Mutating a nanobody against the TnpV protein

The target was the TnpV protein from Bacillota, possibly a single domain of it: MKELTYNQVGDYLMPNLKAEEPIFNSRYARMRYNYLKTNYPAHLLALKAKNKLNKHLKTVNQEAMQKIEILMEELLKKQPAPDKETHQMKWVQHMNKLKAQAEEIILKEIIYN

The starting nanobody, numbered sequentially along its chain, was: EVQLVESGGGVVQPGGSLRLSCAASGFELYEYTMSWVRQAPGKGPEWVSSIFFGRFGILYADSVKGRFTISRDNSKNTLYLQMNSLRPEDTALYYCARDADLDLGGGFDVSSQGTLVTVSS

Computed backbone of the complex, before any changes:
């Protein structure tokens, strides 16, 4: 462990940490990062200090992508899409609706908890 | 920073082929619905093709169906448009665009600057 230096923040000392920068090109990783930054900054700081942030974000994104694909398939079985060749606009509207439903579940269960 | 950078345009004879590429940075293509749009000189934008996030479908405009193929390579984070049997009316500035996070066809929040395709005899 590298030796730490400290800053005063309000009434107490906080360690100076060179935080791991997020390295990601994925949707749910970005959303998870922003959620932690806004709602759980101490937890975010701990992940950065332990060099676990990027692994956590990658894991969360992989879980979210796997789940959304499963949810979309299940929703399509229960609510089949109209024929794409003859009703393209309704097909698009249907797919957007199902994506919104699936993503709401993902956000509640995986990203915003 | 979210960016889309495209390449592969040029001049080709009628009946020829070109492949356009659109490299994405700052986000994963697989997670978003992506589109190709073209704009012929003096005309407004015309939607060409879309590929849904994940594996949920591909759409083409009637004017290009059977001739153009949209695809993506997730390992390179790159979107492609293979254009075959090109016609003079396909002459346009082609650009790729990302749909907004929540919709198919709900408007684009990021686009490339475009690459010119000229089909001339």

All structures and binding outcomes here were predicted computationally, and none was measured in an experiment.

Round 1 made F53->E and R55->Y in the nanobody's second binding loop, CDR2. F53 had rested on target I68, M72 and K99, while R55 formed salt bridges with target E69 and E73. Predicted binding was reduced, and the variant could not be placed reliably. Adding an acid and removing a base probably suited this greasy, acid-edged surface poorly.

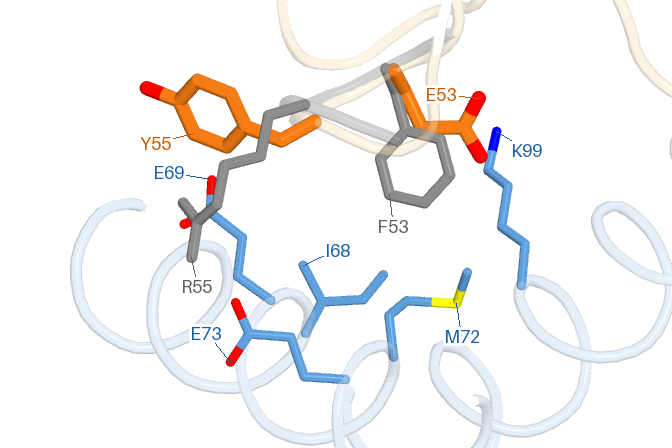
F53->E and R55->Y near target I68, E69, M72 and E73, with old side chains gray, new ones orange and target residues blue. The close-ups each come from a single predicted structure, whose polar contacts are dashed; the description keeps to bonds found in a majority of the models.

Round 2 returned to the starting design with Y32->V in CDR1 and F53->H. Y32 had lain against target R27 and hydrogen-bonded to it, while F53 covered target I68 and M72. Predicted affinity decreased sharply. No dependable pose emerged, and either mutation could have been responsible.

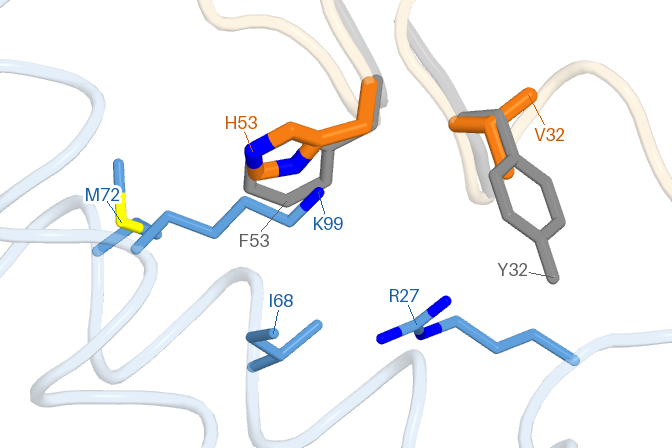
Y32->V and F53->H near target R27, I68, M72 and K99.

Round 3 changed only that partner of target R27, through Y32->H. Predicted binding was essentially unchanged, and the mutation was not kept. Histidine merely grazed target N25 and S26, but new contacts, including those of binder V2 and R98 with N25, may have compensated.

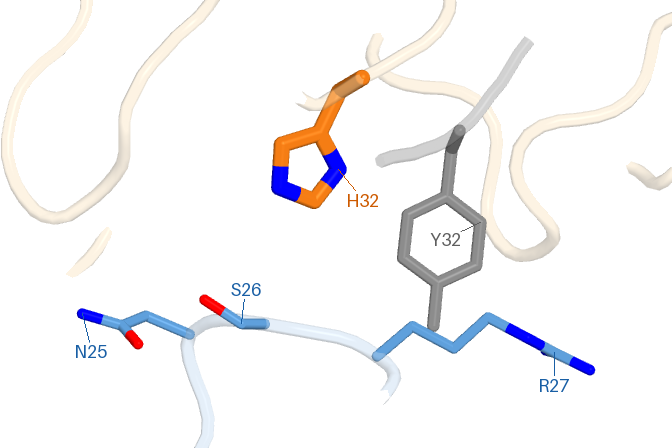
Y32->H beside target N25, S26 and R27.

In round 4, F53->P replaced the ring lying on target I68, M72 and K99. This was expected to hurt binding badly, and it left the pose uncertain. Proline offers less nonpolar surface and restricts the backbone, so both packing and loop shape may have suffered.

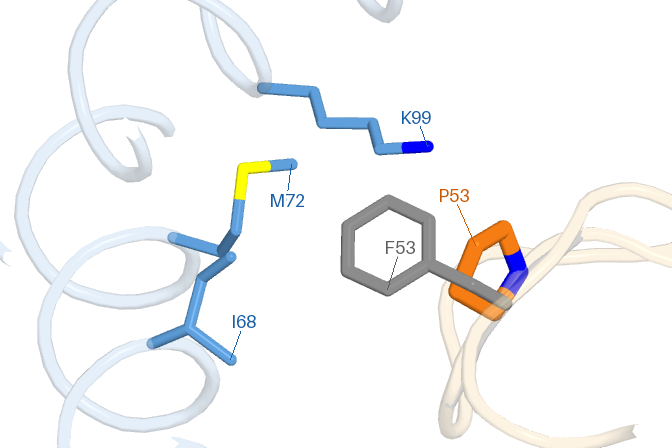
F53->P facing target I68, M72 and K99.

Round 5 combined G26->S and Y30->F in CDR1. The G26 backbone had hydrogen-bonded to target R30, while Y30 touched target M65 and hydrogen-bonded to E69. Predicted affinity held steady, and neither mutation was retained. Both new residues made only faint contact, and binder R55 lost its bridge to target E73, suggesting that these interactions were dispensable.

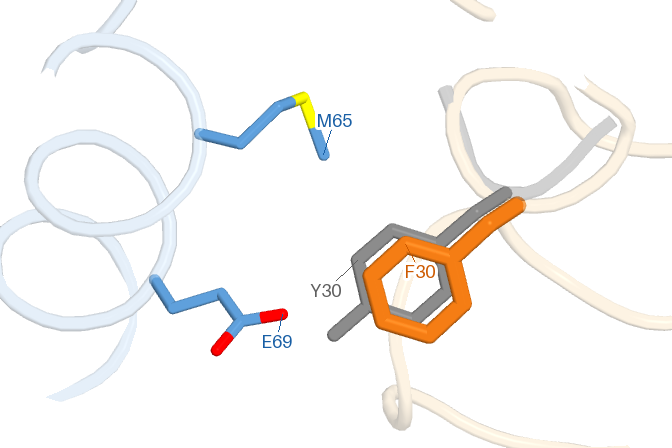
Y30->F beside target M65 and E69.

Round 6 paired F56->I in CDR2 with L104->G in CDR3. F56 had nestled among target E69, M72, L76 and M95, and L104 against target V92 and N96. Predicted binding was greatly reduced, with no trustworthy placement. Trimming two hydrophobic contacts at once probably removed too much buried surface.

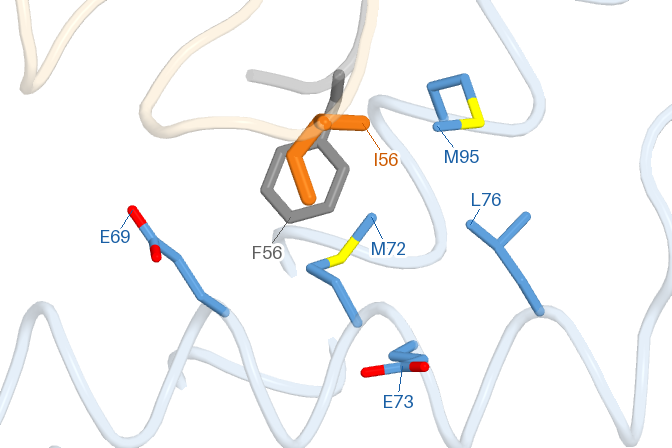
F56->I among target E69, M72, L76 and M95.

Round 7 introduced F53->Y, at the ring covering target I68 and M72, and L59->N, at a leucine touching target K84, Q88 and W91. A steep decrease in predicted affinity followed. The pose was unresolved, but both mutations added polarity where nonpolar packing may have been needed.

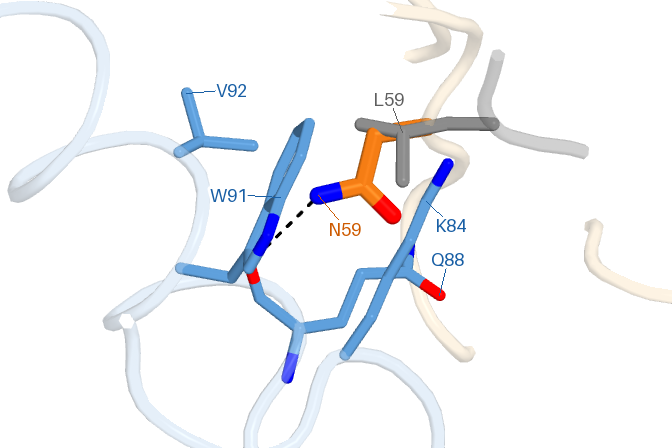
L59->N near target K84, Q88, W91 and V92.

Round 8 tried G57->Y at a CDR2 glycine that only brushed target W91. It was expected to reduce affinity severely, and no convincing complex formed. Tyrosine may have lacked room, or the loop may have needed glycine's backbone freedom.

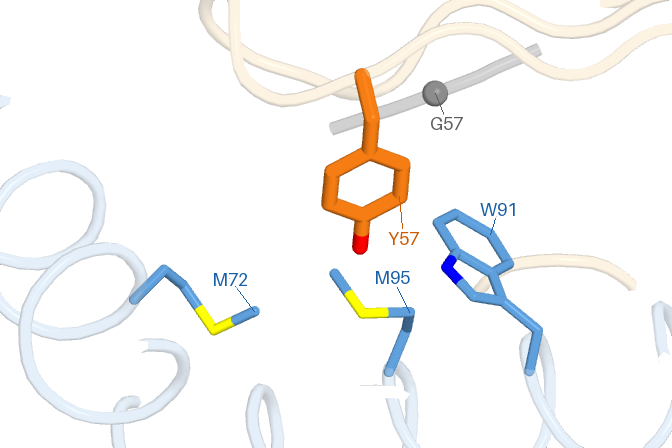
G57->Y near target M72, W91 and M95.

Round 9 made F52->Y and F56->V. F52 had leaned on target W91 and M95, and F56 on the adjoining patch around M72 and L76. Predicted binding was much reduced, and the new contacts could not be established. Shrinking F56 was a plausible cause, as in round 6, although neither round isolated it.

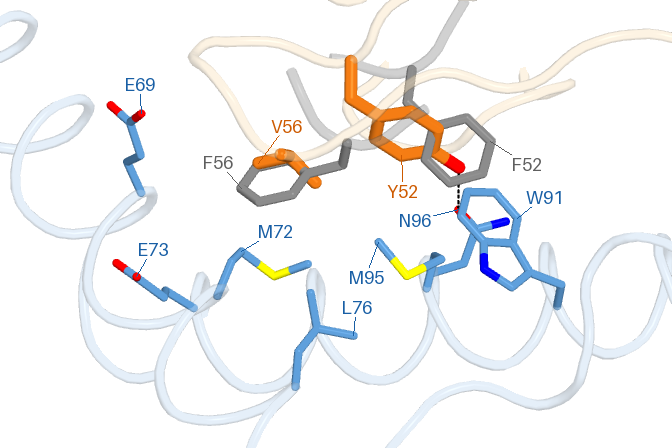
F52->Y and F56->V among target M72, L76, W91 and M95.

Round 10 combined F53->M, opposite target I68 and M72, with D101->K in CDR3, where aspartate had formed a salt bridge with target R27. Predicted affinity decreased, so the starting nanobody remained the best design so far. Without a reliable pose, repulsion between lysine and R27 was only one possibility, alongside loss of the aromatic ring.

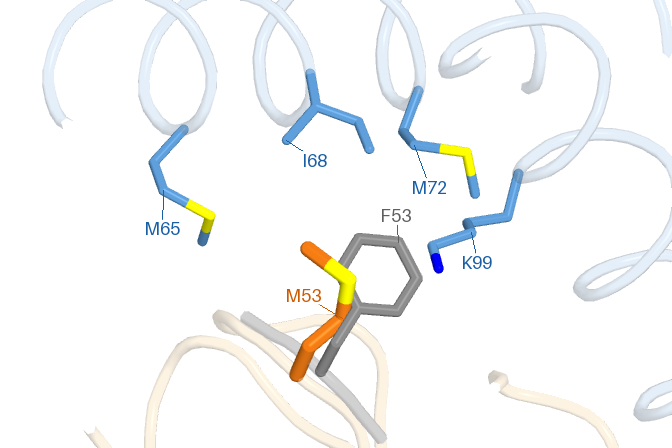
F53->M facing target M65, I68, M72 and K99.

Round 11 brought I58->T and L102->G. The I58 backbone had hydrogen-bonded to target K84, while L102 scarcely reached target R27 and E103. Predicted binding was improved, and this became the best design so far. T58 kept the backbone bond, G102 lightly met target N96 and K99, and binder D103 gained a hydrogen bond to N96. Glycine may have let CDR3 settle against the target helix, though neither mutation was tested alone.

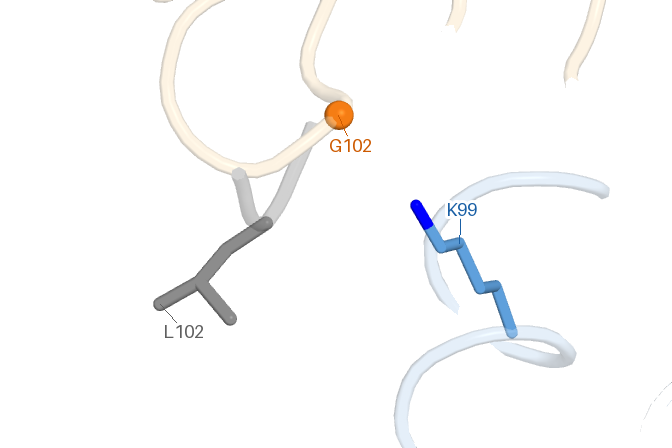
L102->G near target K99.

Round 12 built on that design with F52->M, at the contact with target W91 and M95, and T58->D, at the backbone bond to target K84. Predicted affinity barely moved, and the pair was set aside. D58 added a salt bridge to K84, while M52 kept W91 but lost M95, so a gain and a loss may have cancelled.

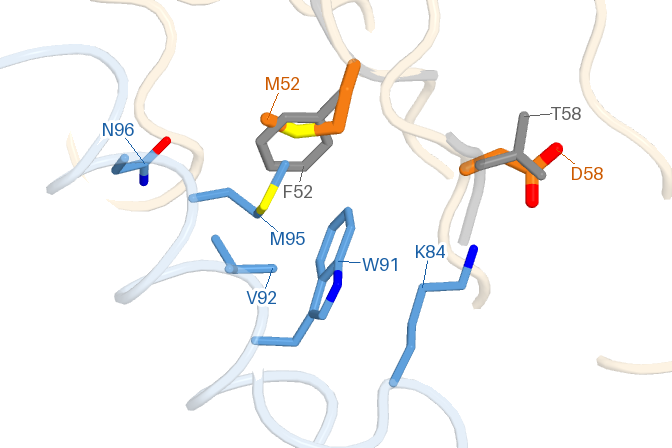
F52->M and T58->D near target K84, W91 and M95.

Round 13 repeated F52->M with D103->R, replacing the aspartate bonded to target N96. The pair was expected neither to help nor to hurt, and was dropped. In a shifted pose, M52 held target W91, R103 skimmed N96, and binder L59 reached target V92, perhaps offsetting the lost contacts.

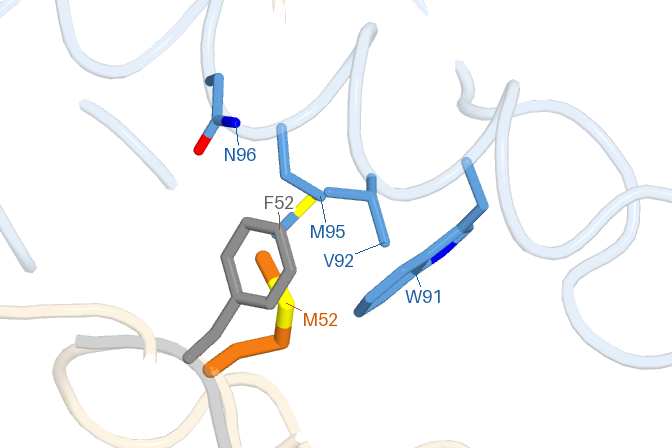
F52->M beside target W91, V92, M95 and N96.

Round 14 tested E31->H and L59->M. E31 had hydrogen-bonded to target N61 and the R27 backbone, while L59 lay against target K84, Q88 and W91. Predicted binding was about the same, so neither was adopted. The nanobody shifted, setting H31 on target M65 and M59 on target Q88 and V92. Fresh contacts apparently balanced the losses, which included the bridge from binder R55 to target E69.

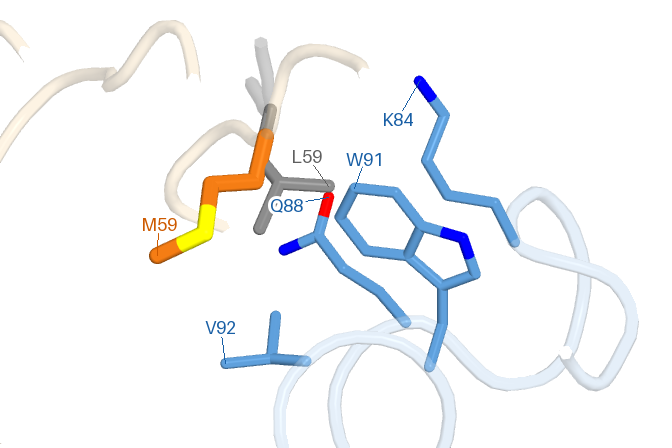
L59->M among target K84, Q88, W91 and V92.

Round 15 revisited the contacts with target W91, M95 and N96 through F52->M and D103->S. Predicted affinity stayed level, and the best design so far stood. M52 again retained W91, S103 hardly met N96, and binder F53 lost target I68. Across these pairings, methionine seemed an adequate substitute at position 52.

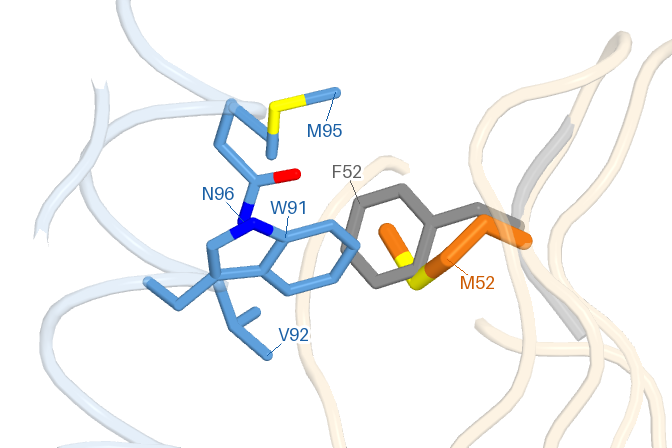
F52->M near target W91, M95 and N96.

Round 16 made E31->L, at the hydrogen-bonding partner of target R27 and N61, and G54->K, at a glycine just touching target E69. Predicted binding was strongly reduced, with no credible pose. Lost hydrogen bonds or crowding in CDR2 could have explained it, despite lysine's favorable charge near E69.

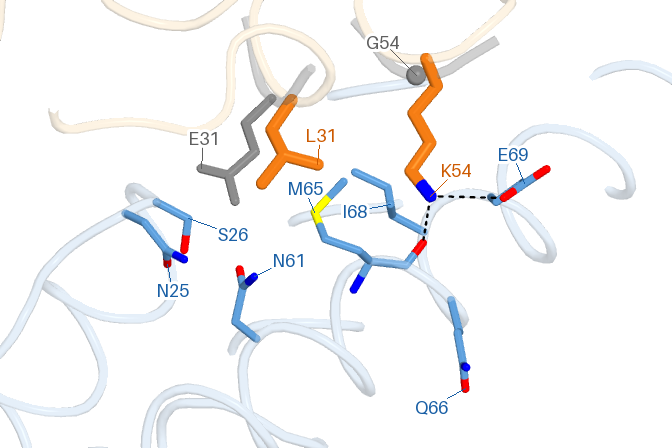
E31->L and G54->K near target N61, M65 and E69.

Round 17 placed D103->Y and G105->L in CDR3. D103 had bonded to target N96, whereas G105 had no lasting contact. Together they were expected to enhance affinity, and both were carried forward. Y103 spread over target N96, K99 and A100, L105 covered target M89 and V92, and binder L104 took over target W91 from binder F52. Broader hydrophobic coverage of this helix was the likely benefit.

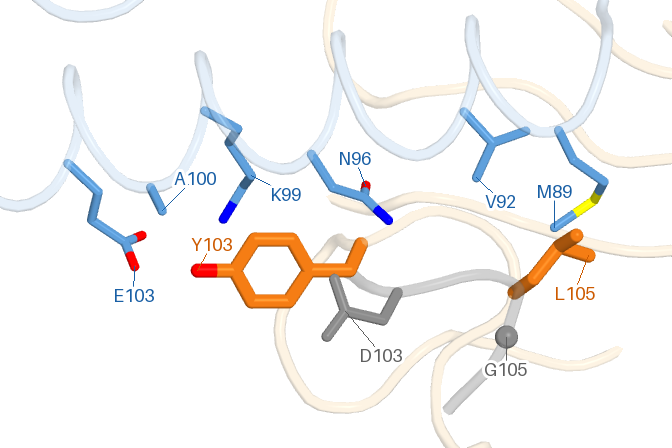
D103->Y and G105->L along target M89, V92, N96, K99 and A100.

Round 18 applied Y32->A to that design, removing a ring that rested on target R27. Predicted affinity increased, and the mutation was kept. Alanine made no persistent contact, and binder Y30 and E31 lost some of theirs, while binder F56 gained target E73. These contacts did not clearly explain the improvement.

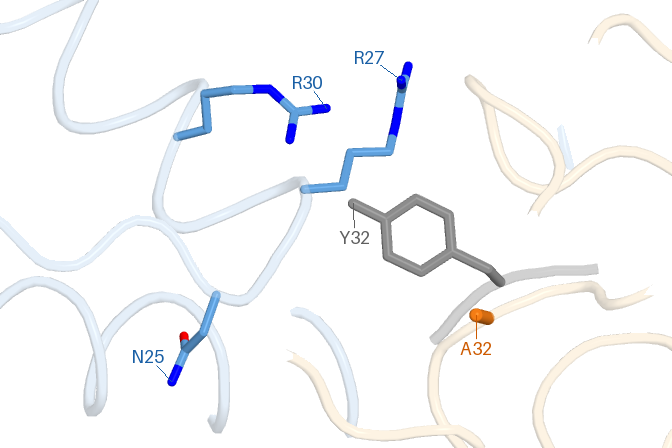
Y32->A near target N25, R27 and R30.

The best design overall carried Y32->A, I58->T, L102->G, D103->Y and G105->L, with a confidently modelled interface and greatly improved predicted binding over the start: EVQLVESGGGVVQPGGSLRLSCAASGFELYEATMSWVRQAPGKGPEWVSSIFFGRFGTLYADSVKGRFTISRDNSKNTLYLQMNSLRPEDTALYYCARDADGYLLGGFDVSSQGTLVTVSS

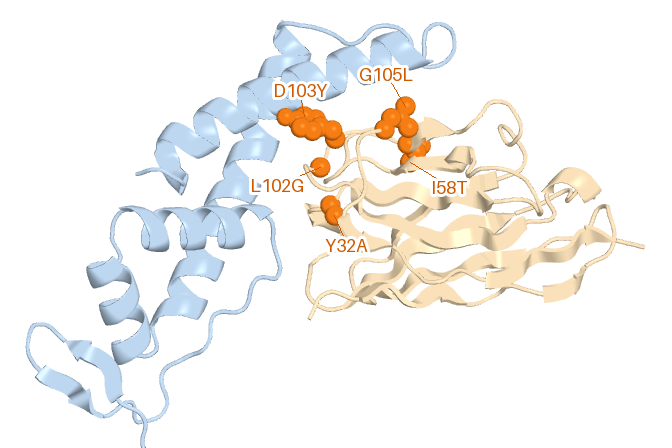
The final complex, with the target pale blue, the binder pale orange and the mutated side chains as orange spheres.

Against this target, the predictions favored broad hydrophobic coverage of two helical stretches. Binder F53 and F56 covered the face from target M65 to L76, while binder F52, L59, Y103, L104 and L105 covered that from target Q88 to A100. Phenylalanine was preferred at 53 and apparently at 56, methionine was tolerated at 52 and 59, and CDR3 did best with glycine followed by an aromatic ring and two leucines. Polar links ran from binder Y30, E31 and D101 to target E69, N61 and R27, respectively, and from the backbones of binder T58 and Y60 to target K84 and Q88.

The predictions also favored alanine at binder position 32, and argued against proline at 53 or tyrosine at 57. On the weaker evidence of paired mutations, they discouraged polar residues at 53 or 59, smaller ones at 56 or 104, a long side chain at 54, leucine at 31 and a positive charge at 101.